# Reading a nanobody interface with a Rhizobium DNA-binding protein

The starting design is a 113-residue nanobody (VHH) that sits against helices and neighbouring loops of the starvation-inducible DNA-binding protein from an unclassified Rhizobium. All structures and outcomes here are computed predictions, and none has been checked by experiment.

Target sequence: MEEVWPEPKRITSGKKSTRLKVVETRNVAAALTGLIADFFALYLKTKNFRWHVSGSHFREYHLLLDEQSAQILAAVEPMAARVRKLGATTLRSVGHVARLQRLLDNDQHYLEPRQMIAELLDDNRQIVDLLREAYELCNDNGDFVSLNLISDFTDDAEGRAWVLLSITQDENDE

Starting design: DVQLQASGGGSVQAGGSLRLSCVASQNVLSFEFVGWYRQVPGSQRERVALIVQRYRFYAGSVEGRFTISRDNAKNSIYLQMNNLKPEDSAVYYCRAKLERSYWGQGTQVTVSS

The predicted pose of the binder on its target:
Amino acid sequence: MEEVWPEPKRITSGKKSTRLKVVETRNVAAALTGLIADFFALYLKTKNFRWHVSGSHFREYHLLLDEQSAQILAAVEPMAARVRKLGATTLRSVGHVARLQRLLDNDQHYLEPRQMIAELLDDNRQIVDLLREAYELCNDNGDFVSLNLISDFTDDAEGRAWVLLSITQDENDE
Amino acid sequence: DVQLQASGGGSVQAGGSLRLSCVASQNVLSFEFVGWYRQVPGSQRERVALIVQRYRFYAGSVEGRFTISRDNAKNSIYLQMNNLKPEDSAVYYCRAKLERSYWGQGTQVTVSS
Repeated sequence: MEEVWPEPKRITSGKKSTRLKVVETRNVAAALTGLIADFFALYLKTKNFRWHVSGSHFREYHLLLDEQSAQILAAVEPMAARVRKLGATTLRSVGHVARLQRLLDNDQHYLEPRQMIAELLDDNRQIVDLLREAYELCNDNGDFVSLNLISDFTDDAEGRAWVLLSITQDENDE
Repeated sequence: DVQLQASGGGSVQAGGSLRLSCVASQNVLSFEFVGWYRQVPGSQRERVALIVQRYRFYAGSVEGRFTISRDNAKNSIYLQMNNLKPEDSAVYYCRAKLERSYWGQGTQVTVSS
């Protein structure tokens, strides 16, 4: 005689949650992975300009660009860890960064410091726009943890853009 | 409305020093940035020094010779100019940025060889 026992009752909410989470997790993880690629590209460009900025006032530009590049790089680990917590994989190589980045590289062999600052300003503004798009995606998918990270990085990027803008406004007069 | 009063200009021999002062009508830490500019008649105004947050920037021609600073207790912005050269002769203007730029009235610096 086979015993009759009740089936586990934990399934309904887990099942619904798993289906929604799988679709929403892929969307958020993909958005964060794209941002990581852009952050790596911006990090490298900021270091490129830091290494190549010249002239007699280069020390203050070195300080600025070192601090901004460090802030940009510091955002990568939290985003990568978040992608892993969502159950997804993320970037694996320099080639993967190159395929996913939306920011443009600049391999010009010479730029004046003001051209470097103007380009970084435009890039940081583009990063703000990309972060805002990801913010809306996270909000629409109910991922408040990712949304909190993106909010912090948006504030950071707006702060970077603000300093860069102040430098360029001085040179262009109001 | 912000007012800036520049002073400290004058005549000095090459190799000499001057300290420019700019007194603001409000707290100098409240500005987005502050700076010093100079202009020779017939030329565009040239930025000499800038403070944005803790970062200080200088024109290449004055690097190592000029130092910009600010003193919140005195609502003042300073430009210490050392090892002055005849090519440093100009009218010097302080600038403070808030919703728009506010400019001092200028102070003449004349360096004779």

Residues are numbered sequentially along each chain, without an antibody numbering scheme.

CDR2 supplies most of the interface. Its L50, V52 and Q53 lie along the target helix carrying W162, V163, S166 and I167, while its R54, Y55, R56 and F57 meet the helical stretch from target E60 to E67. Binder Y58 and framework E63 touch the target loop at S56 and H57. In CDR1, E32 and F33 rest on target W162 and S166 respectively, and in CDR3, K97 and S101 reach E174 at the tip of the target's acidic tail.

## The CDR2 patch

Design 1. What happens when R56F replaces a charged CDR2 side chain with an aromatic one?

Result: The predicted stability of the complex is essentially unchanged, and the starting design stays. Binder R56 hydrogen-bonds to target E60 through its backbone, whereas F56 only grazes that residue. Binder E63 also ends up near the like charge of E60. Neither shift looks helpful, so the even outcome suggests that the arginine contributes little.

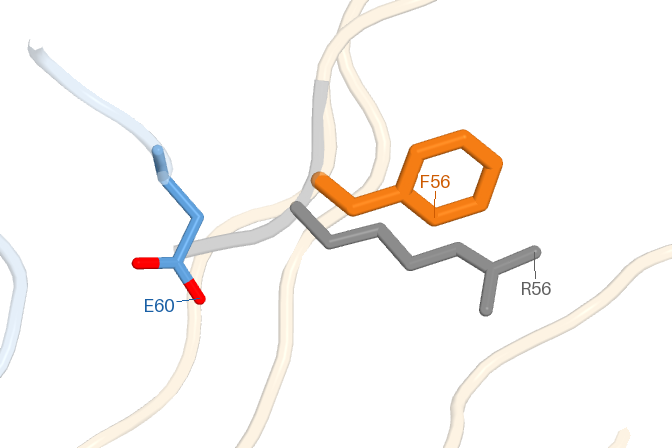
Binder mutation R56F beside target E60, with the old side chain in gray, the new one in orange and the target in blue. These views use one predicted model apiece and draw its polar contacts as dashes; a bond that most other predictions lack is treated as absent in the text.

Design 2. How does the complex respond when Y55A trims a CDR2 tyrosine to a methyl group?

Result: The mutation is predicted to destabilize the complex and is dropped. Binder Y55 lies against target L63, L64, E67 and V163 and hydrogen-bonds to E67. With alanine, the nanobody cannot be placed reliably. A likely reason is that a methyl group is too small to cover this largely hydrophobic surface.

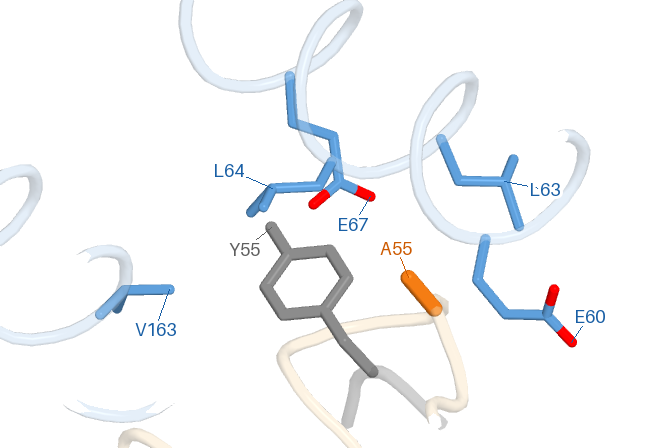
Binder mutation Y55A with target E60, L63, L64, E67 and V163.

Design 3. What does L50H do by putting a polar ring at the start of CDR2?

Result: A destabilized complex is predicted, so leucine stays. Binder L50 makes a nonpolar contact with target I167, and the histidine variant has no dependable binding geometry. A small polar ring may be a poor partner for the isoleucine side chain.

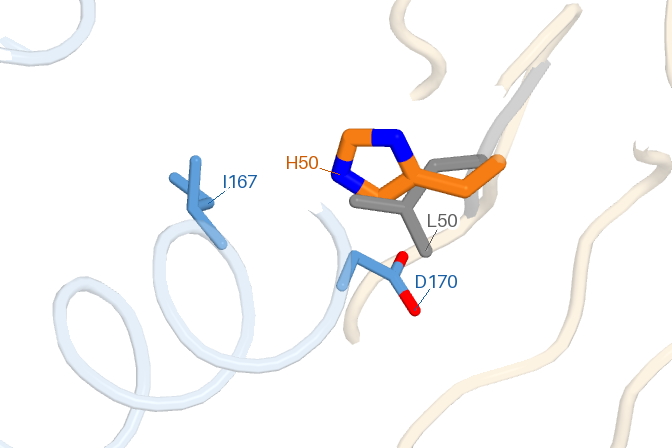
Binder mutation L50H, overlaid on the earlier design's pose, with target I167 and D170.

## CDR3 and positions 50 and 55 of CDR2

Design 4. What follows when K97I exchanges a CDR3 lysine for a branched hydrophobic residue?

Result: The exchange is predicted to destabilize the complex and is not kept. Binder K97 leans on target E174 and forms a salt bridge with it. The variant's position on the target is uncertain, but isoleucine cannot pair with a carboxylate, which plausibly explains the loss.

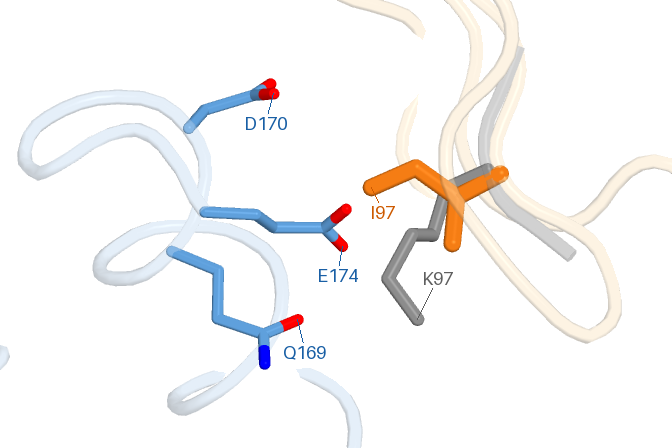
Binder mutation K97I, overlaid on the earlier design's pose, with target Q169, D170 and E174.

Design 5. How does Y55H, which gives CDR2 a smaller aromatic ring, compare with the starting design?

Result: Histidine is predicted to destabilize the complex, leaving the starting design as the best design so far. No trustworthy arrangement replaces the tyrosine's contacts with target L63, L64, E67 and V163. Taken with Y55A, this suggests that the site needs a side chain that is both sizeable and hydrophobic.

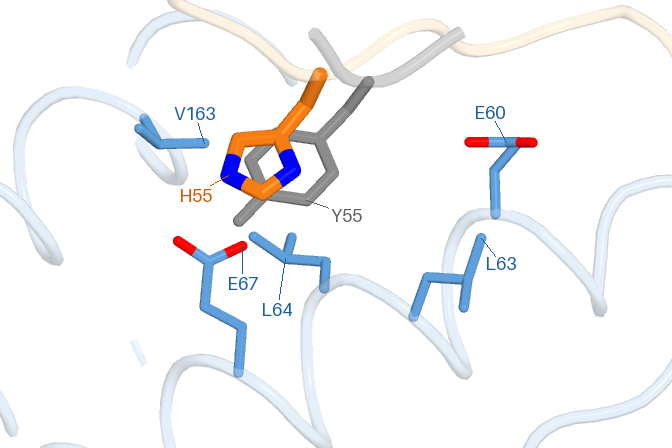
Binder mutation Y55H with target E60, L63, L64, E67 and V163.

Design 6. What is the effect of L50W, which brings a bulky indole into CDR2?

Result: This mutation is predicted to stabilize the complex, and the variant becomes the best design so far. Where leucine rests on target I167, W50 only brushes S166 and I167, so its own contacts do not explain the gain.

The interface shifts around it. Binder V52 gains contact with target I167, binder F57 reaches target H57, and binder E63 hydrogen-bonds to target S56. Meanwhile, binder F33, Q53 and Y55 lose their packing against target S166, W162 and E67 respectively. Tryptophan, larger and more hydrophobic than histidine, may help by changing how its neighbours sit.

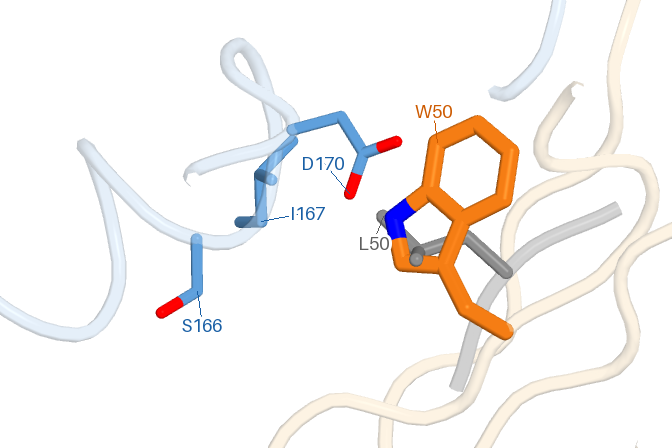
Binder mutation L50W with target S166, I167 and D170.

Design 7. With W50 in place, what comes of removing a CDR2 hydroxyl through Y55F?

Result: The prediction is a stabilized complex, and F55 is carried forward with W50. Both rings lie against target E60, L63 and L64. Phenylalanine gives up the hydrogen bond to target E67, and binder V52 loses contact with target W162.

The hydrophobic ring therefore seems to be what matters, which also fits the alanine and histidine results. A hydrogen bond can be worth little when both partners must shed water to form it.

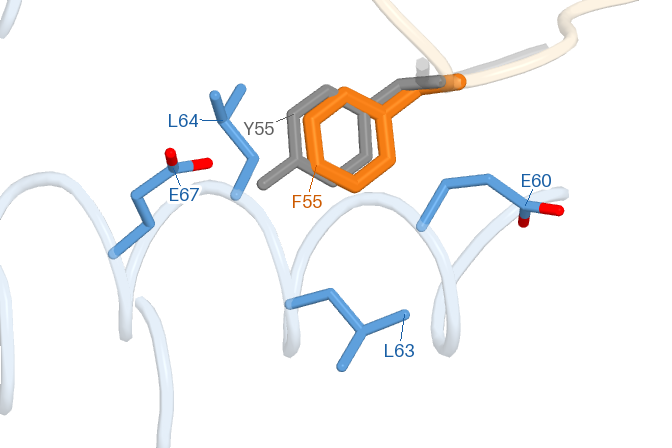
Binder mutation Y55F with target E60, L63, L64 and E67.

Design 8. How does the best design so far respond to K97H in CDR3?

Result: K97H is predicted to destabilize the complex strongly, and lysine is retained. In this background, binder K97 forms a salt bridge with target E171. H97 instead touches target W162 and D173 and hydrogen-bonds to D173, yet these contacts do not compensate. Histidine is mostly neutral, so, as with isoleucine, the cost may come from losing positive charge near the acidic tail.

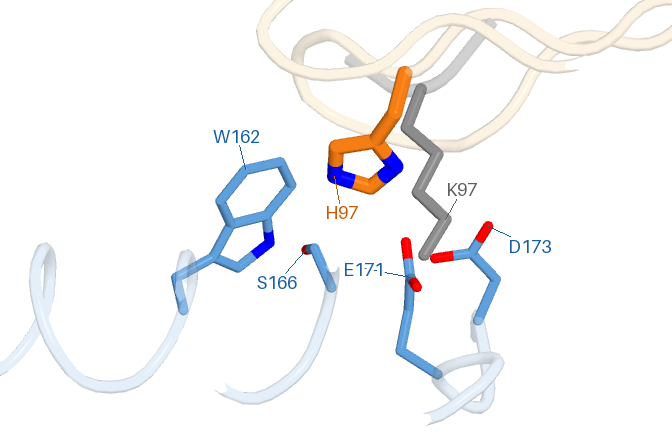
Binder mutation K97H with target W162, S166, E171 and D173.

## Around the target's C-terminal helix and tail

Design 9. What does reversing a CDR1 charge with E32R do?

Result: The reversal is predicted neither to stabilize nor to destabilize the complex appreciably, and E32 stays. Glutamate and arginine both rest against target W162. The contact probably uses the methylene groups that both side chains have, with little regard for charge.

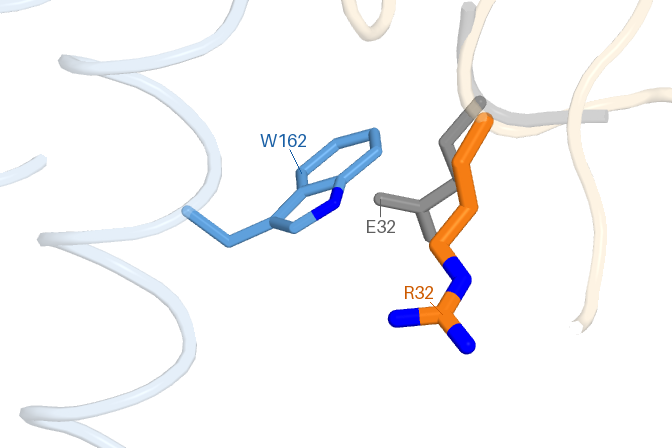
Binder mutation E32R beside target W162.

Design 10. What happens when V52Y puts a larger side chain within CDR2?

Result: A large destabilization is predicted, and the mutation is discarded. Binder V52 nestles among target V163, S166 and I167, whereas the tyrosine variant finds no convincing placement. Valine appears to fill a tight space against the helix, where a long, rigid ring would push the partners apart.

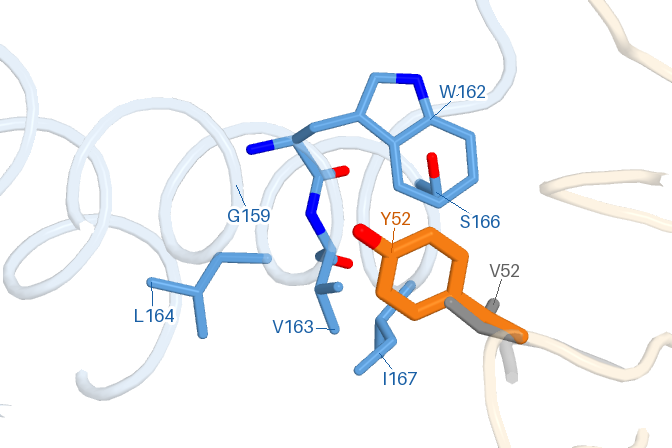
Binder mutation V52Y, overlaid on the earlier design's pose, with target G159, W162, V163, L164, S166 and I167.

Design 11. How does R95T, which makes a CDR3 side chain short and neutral, affect the complex?

Result: Threonine is predicted to destabilize it greatly, so arginine remains. Binder R95 forms salt bridges with target D170 and D173, while T95 makes no lasting contact with the target. Binder framework residue R47 gains a hydrogen bond to the backbone of target T168 but loses its packing on D170. The tail seems to need the charge and reach of arginine here.

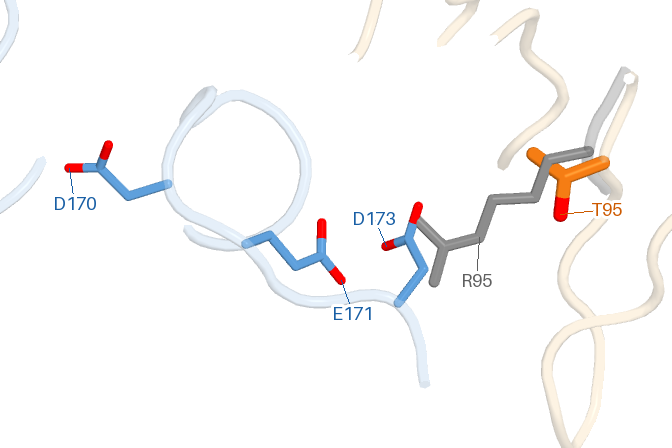
Binder mutation R95T with target D170, E171 and D173.

Design 12. What follows when F57M trades a CDR2 ring for a flexible hydrophobic chain?

Result: The trade is predicted to destabilize the complex severely and is not adopted. Binder F57 spans target H57, E60, Y61 and I167, linking the two helical stretches. With methionine, the binding arrangement becomes uncertain. Hydrophobicity alone is apparently insufficient, and the flat, rigid ring may be needed to meet these residues together.

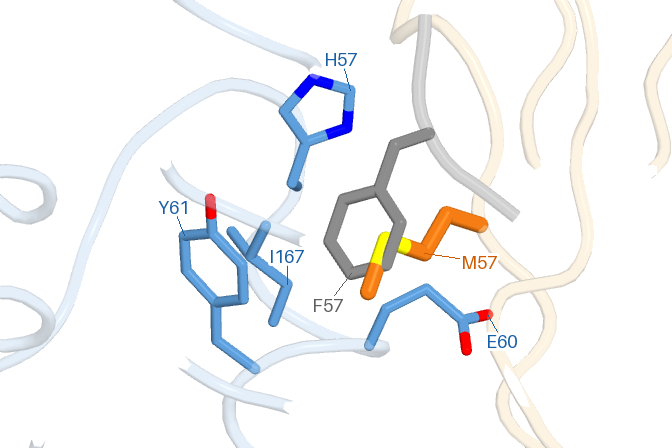
Binder mutation F57M with target H57, E60, Y61 and I167.

Design 13. What is the effect of adding a hydroxyl to CDR1 through F33Y?

Result: F33Y is predicted to stabilize the complex and joins L50W and Y55F in the best design so far. Either ring sits against target W162, and the salt bridge between binder K97 and target E171 disappears. These contacts do not explain the gain. They do suggest that any value of K97 goes beyond that particular salt bridge.

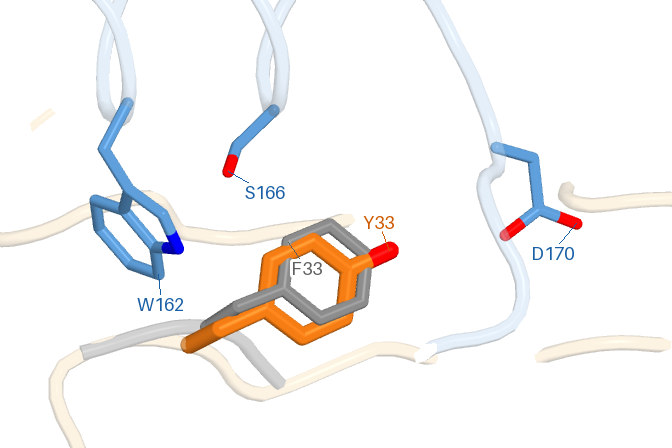
Binder mutation F33Y with target W162, S166 and D170.

Design 14. How does shortening a polar CDR2 residue with Q53S change things?

Result: The shorter residue is predicted to destabilize the complex, so glutamine is kept. Binder Q53 lies against target V163, while S53 has no persistent partner on the target. Serine probably lacks the length to reach the helix.

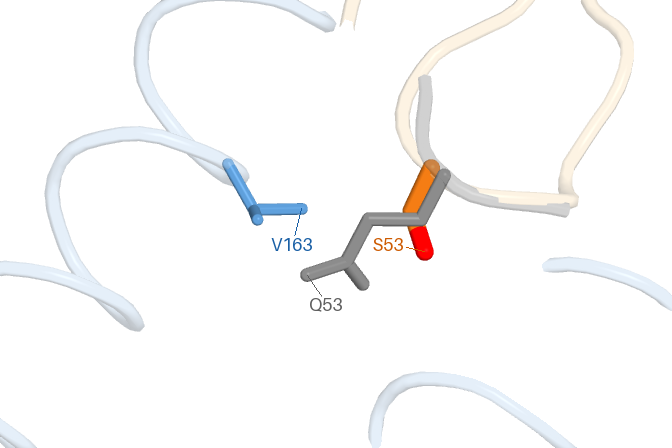
Binder mutation Q53S beside target V163.

Design 15. What does E32R do now that its CDR1 neighbour is Y33?

Result: Predicted stability again stays about level, and E32 is retained. Both side chains contact target W162, as before. The same outcome in two backgrounds strengthens the inference that charge matters little at this position.

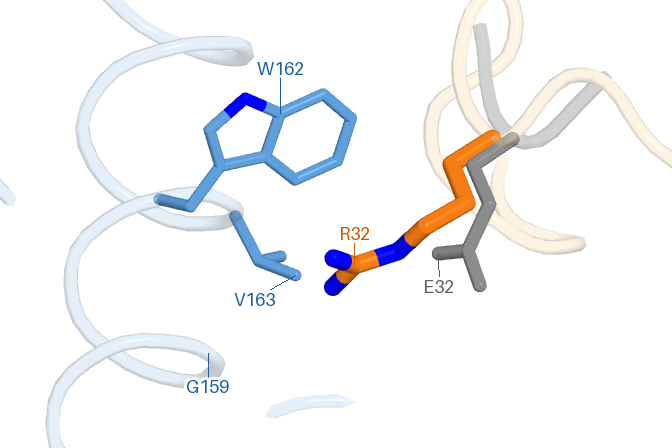
Binder mutation E32R with target G159, W162 and V163.

## The target loop at H57

Design 16. What comes of Y58H at the far end of CDR2?

Result: No clear change in stability is predicted, and tyrosine stays. Binder H58 keeps the backbone hydrogen bond to target H57 and adds side-chain hydrogen bonding and packing with it. However, binder W50 loses a hydrogen bond to the backbone of target I167 that is present in the best design so far. The gains and the loss may cancel.

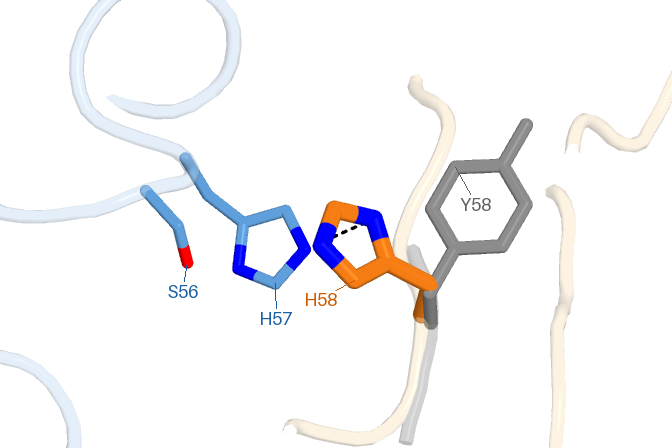
Binder mutation Y58H with target S56 and H57.

## The whole interface

The best design overall is design 13, which carries F33Y, L50W and Y55F. Together these mutations are predicted to stabilize the complex greatly relative to the start, although confidence in the modelled interface is only moderate.

Final design: DVQLQASGGGSVQAGGSLRLSCVASQNVLSFEYVGWYRQVPGSQRERVAWIVQRFRFYAGSVEGRFTISRDNAKNSIYLQMNNLKPEDSAVYYCRAKLERSYWGQGTQVTVSS

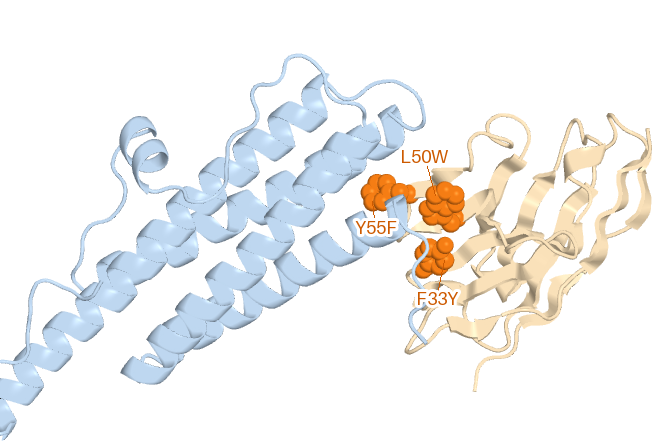
The whole final complex, with the target in pale blue, the binder in pale orange and the side chains changed by F33Y, L50W and Y55F as orange spheres.

Against this target, the predictions favor a hydrophobic CDR2 core with closely matched shapes. Phenylalanine suits binder position 55, over target L63 and L64, and position 57, between target Y61 and I167. Binder position 52 calls for a compact residue such as valine, and position 53 for enough length to reach target V163. Tryptophan at binder position 50 and tyrosine at 33 are also favored, for less clear reasons.

Near the target's acidic tail, the predictions favor positive charge. Binder R95 pairs with target D170 and D173, and lysine is preferred to both alternatives tried at binder position 97, even though it makes no salt bridge in the final model. Binder positions 32, 56 and 58 tolerate the mutations tried. The binder changes to avoid, according to the predictions, are bulk at 52, a short side chain at 53, a small or polar replacement at 55, histidine at 50, loss of the ring at 57, and loss of positive charge at 95 or 97.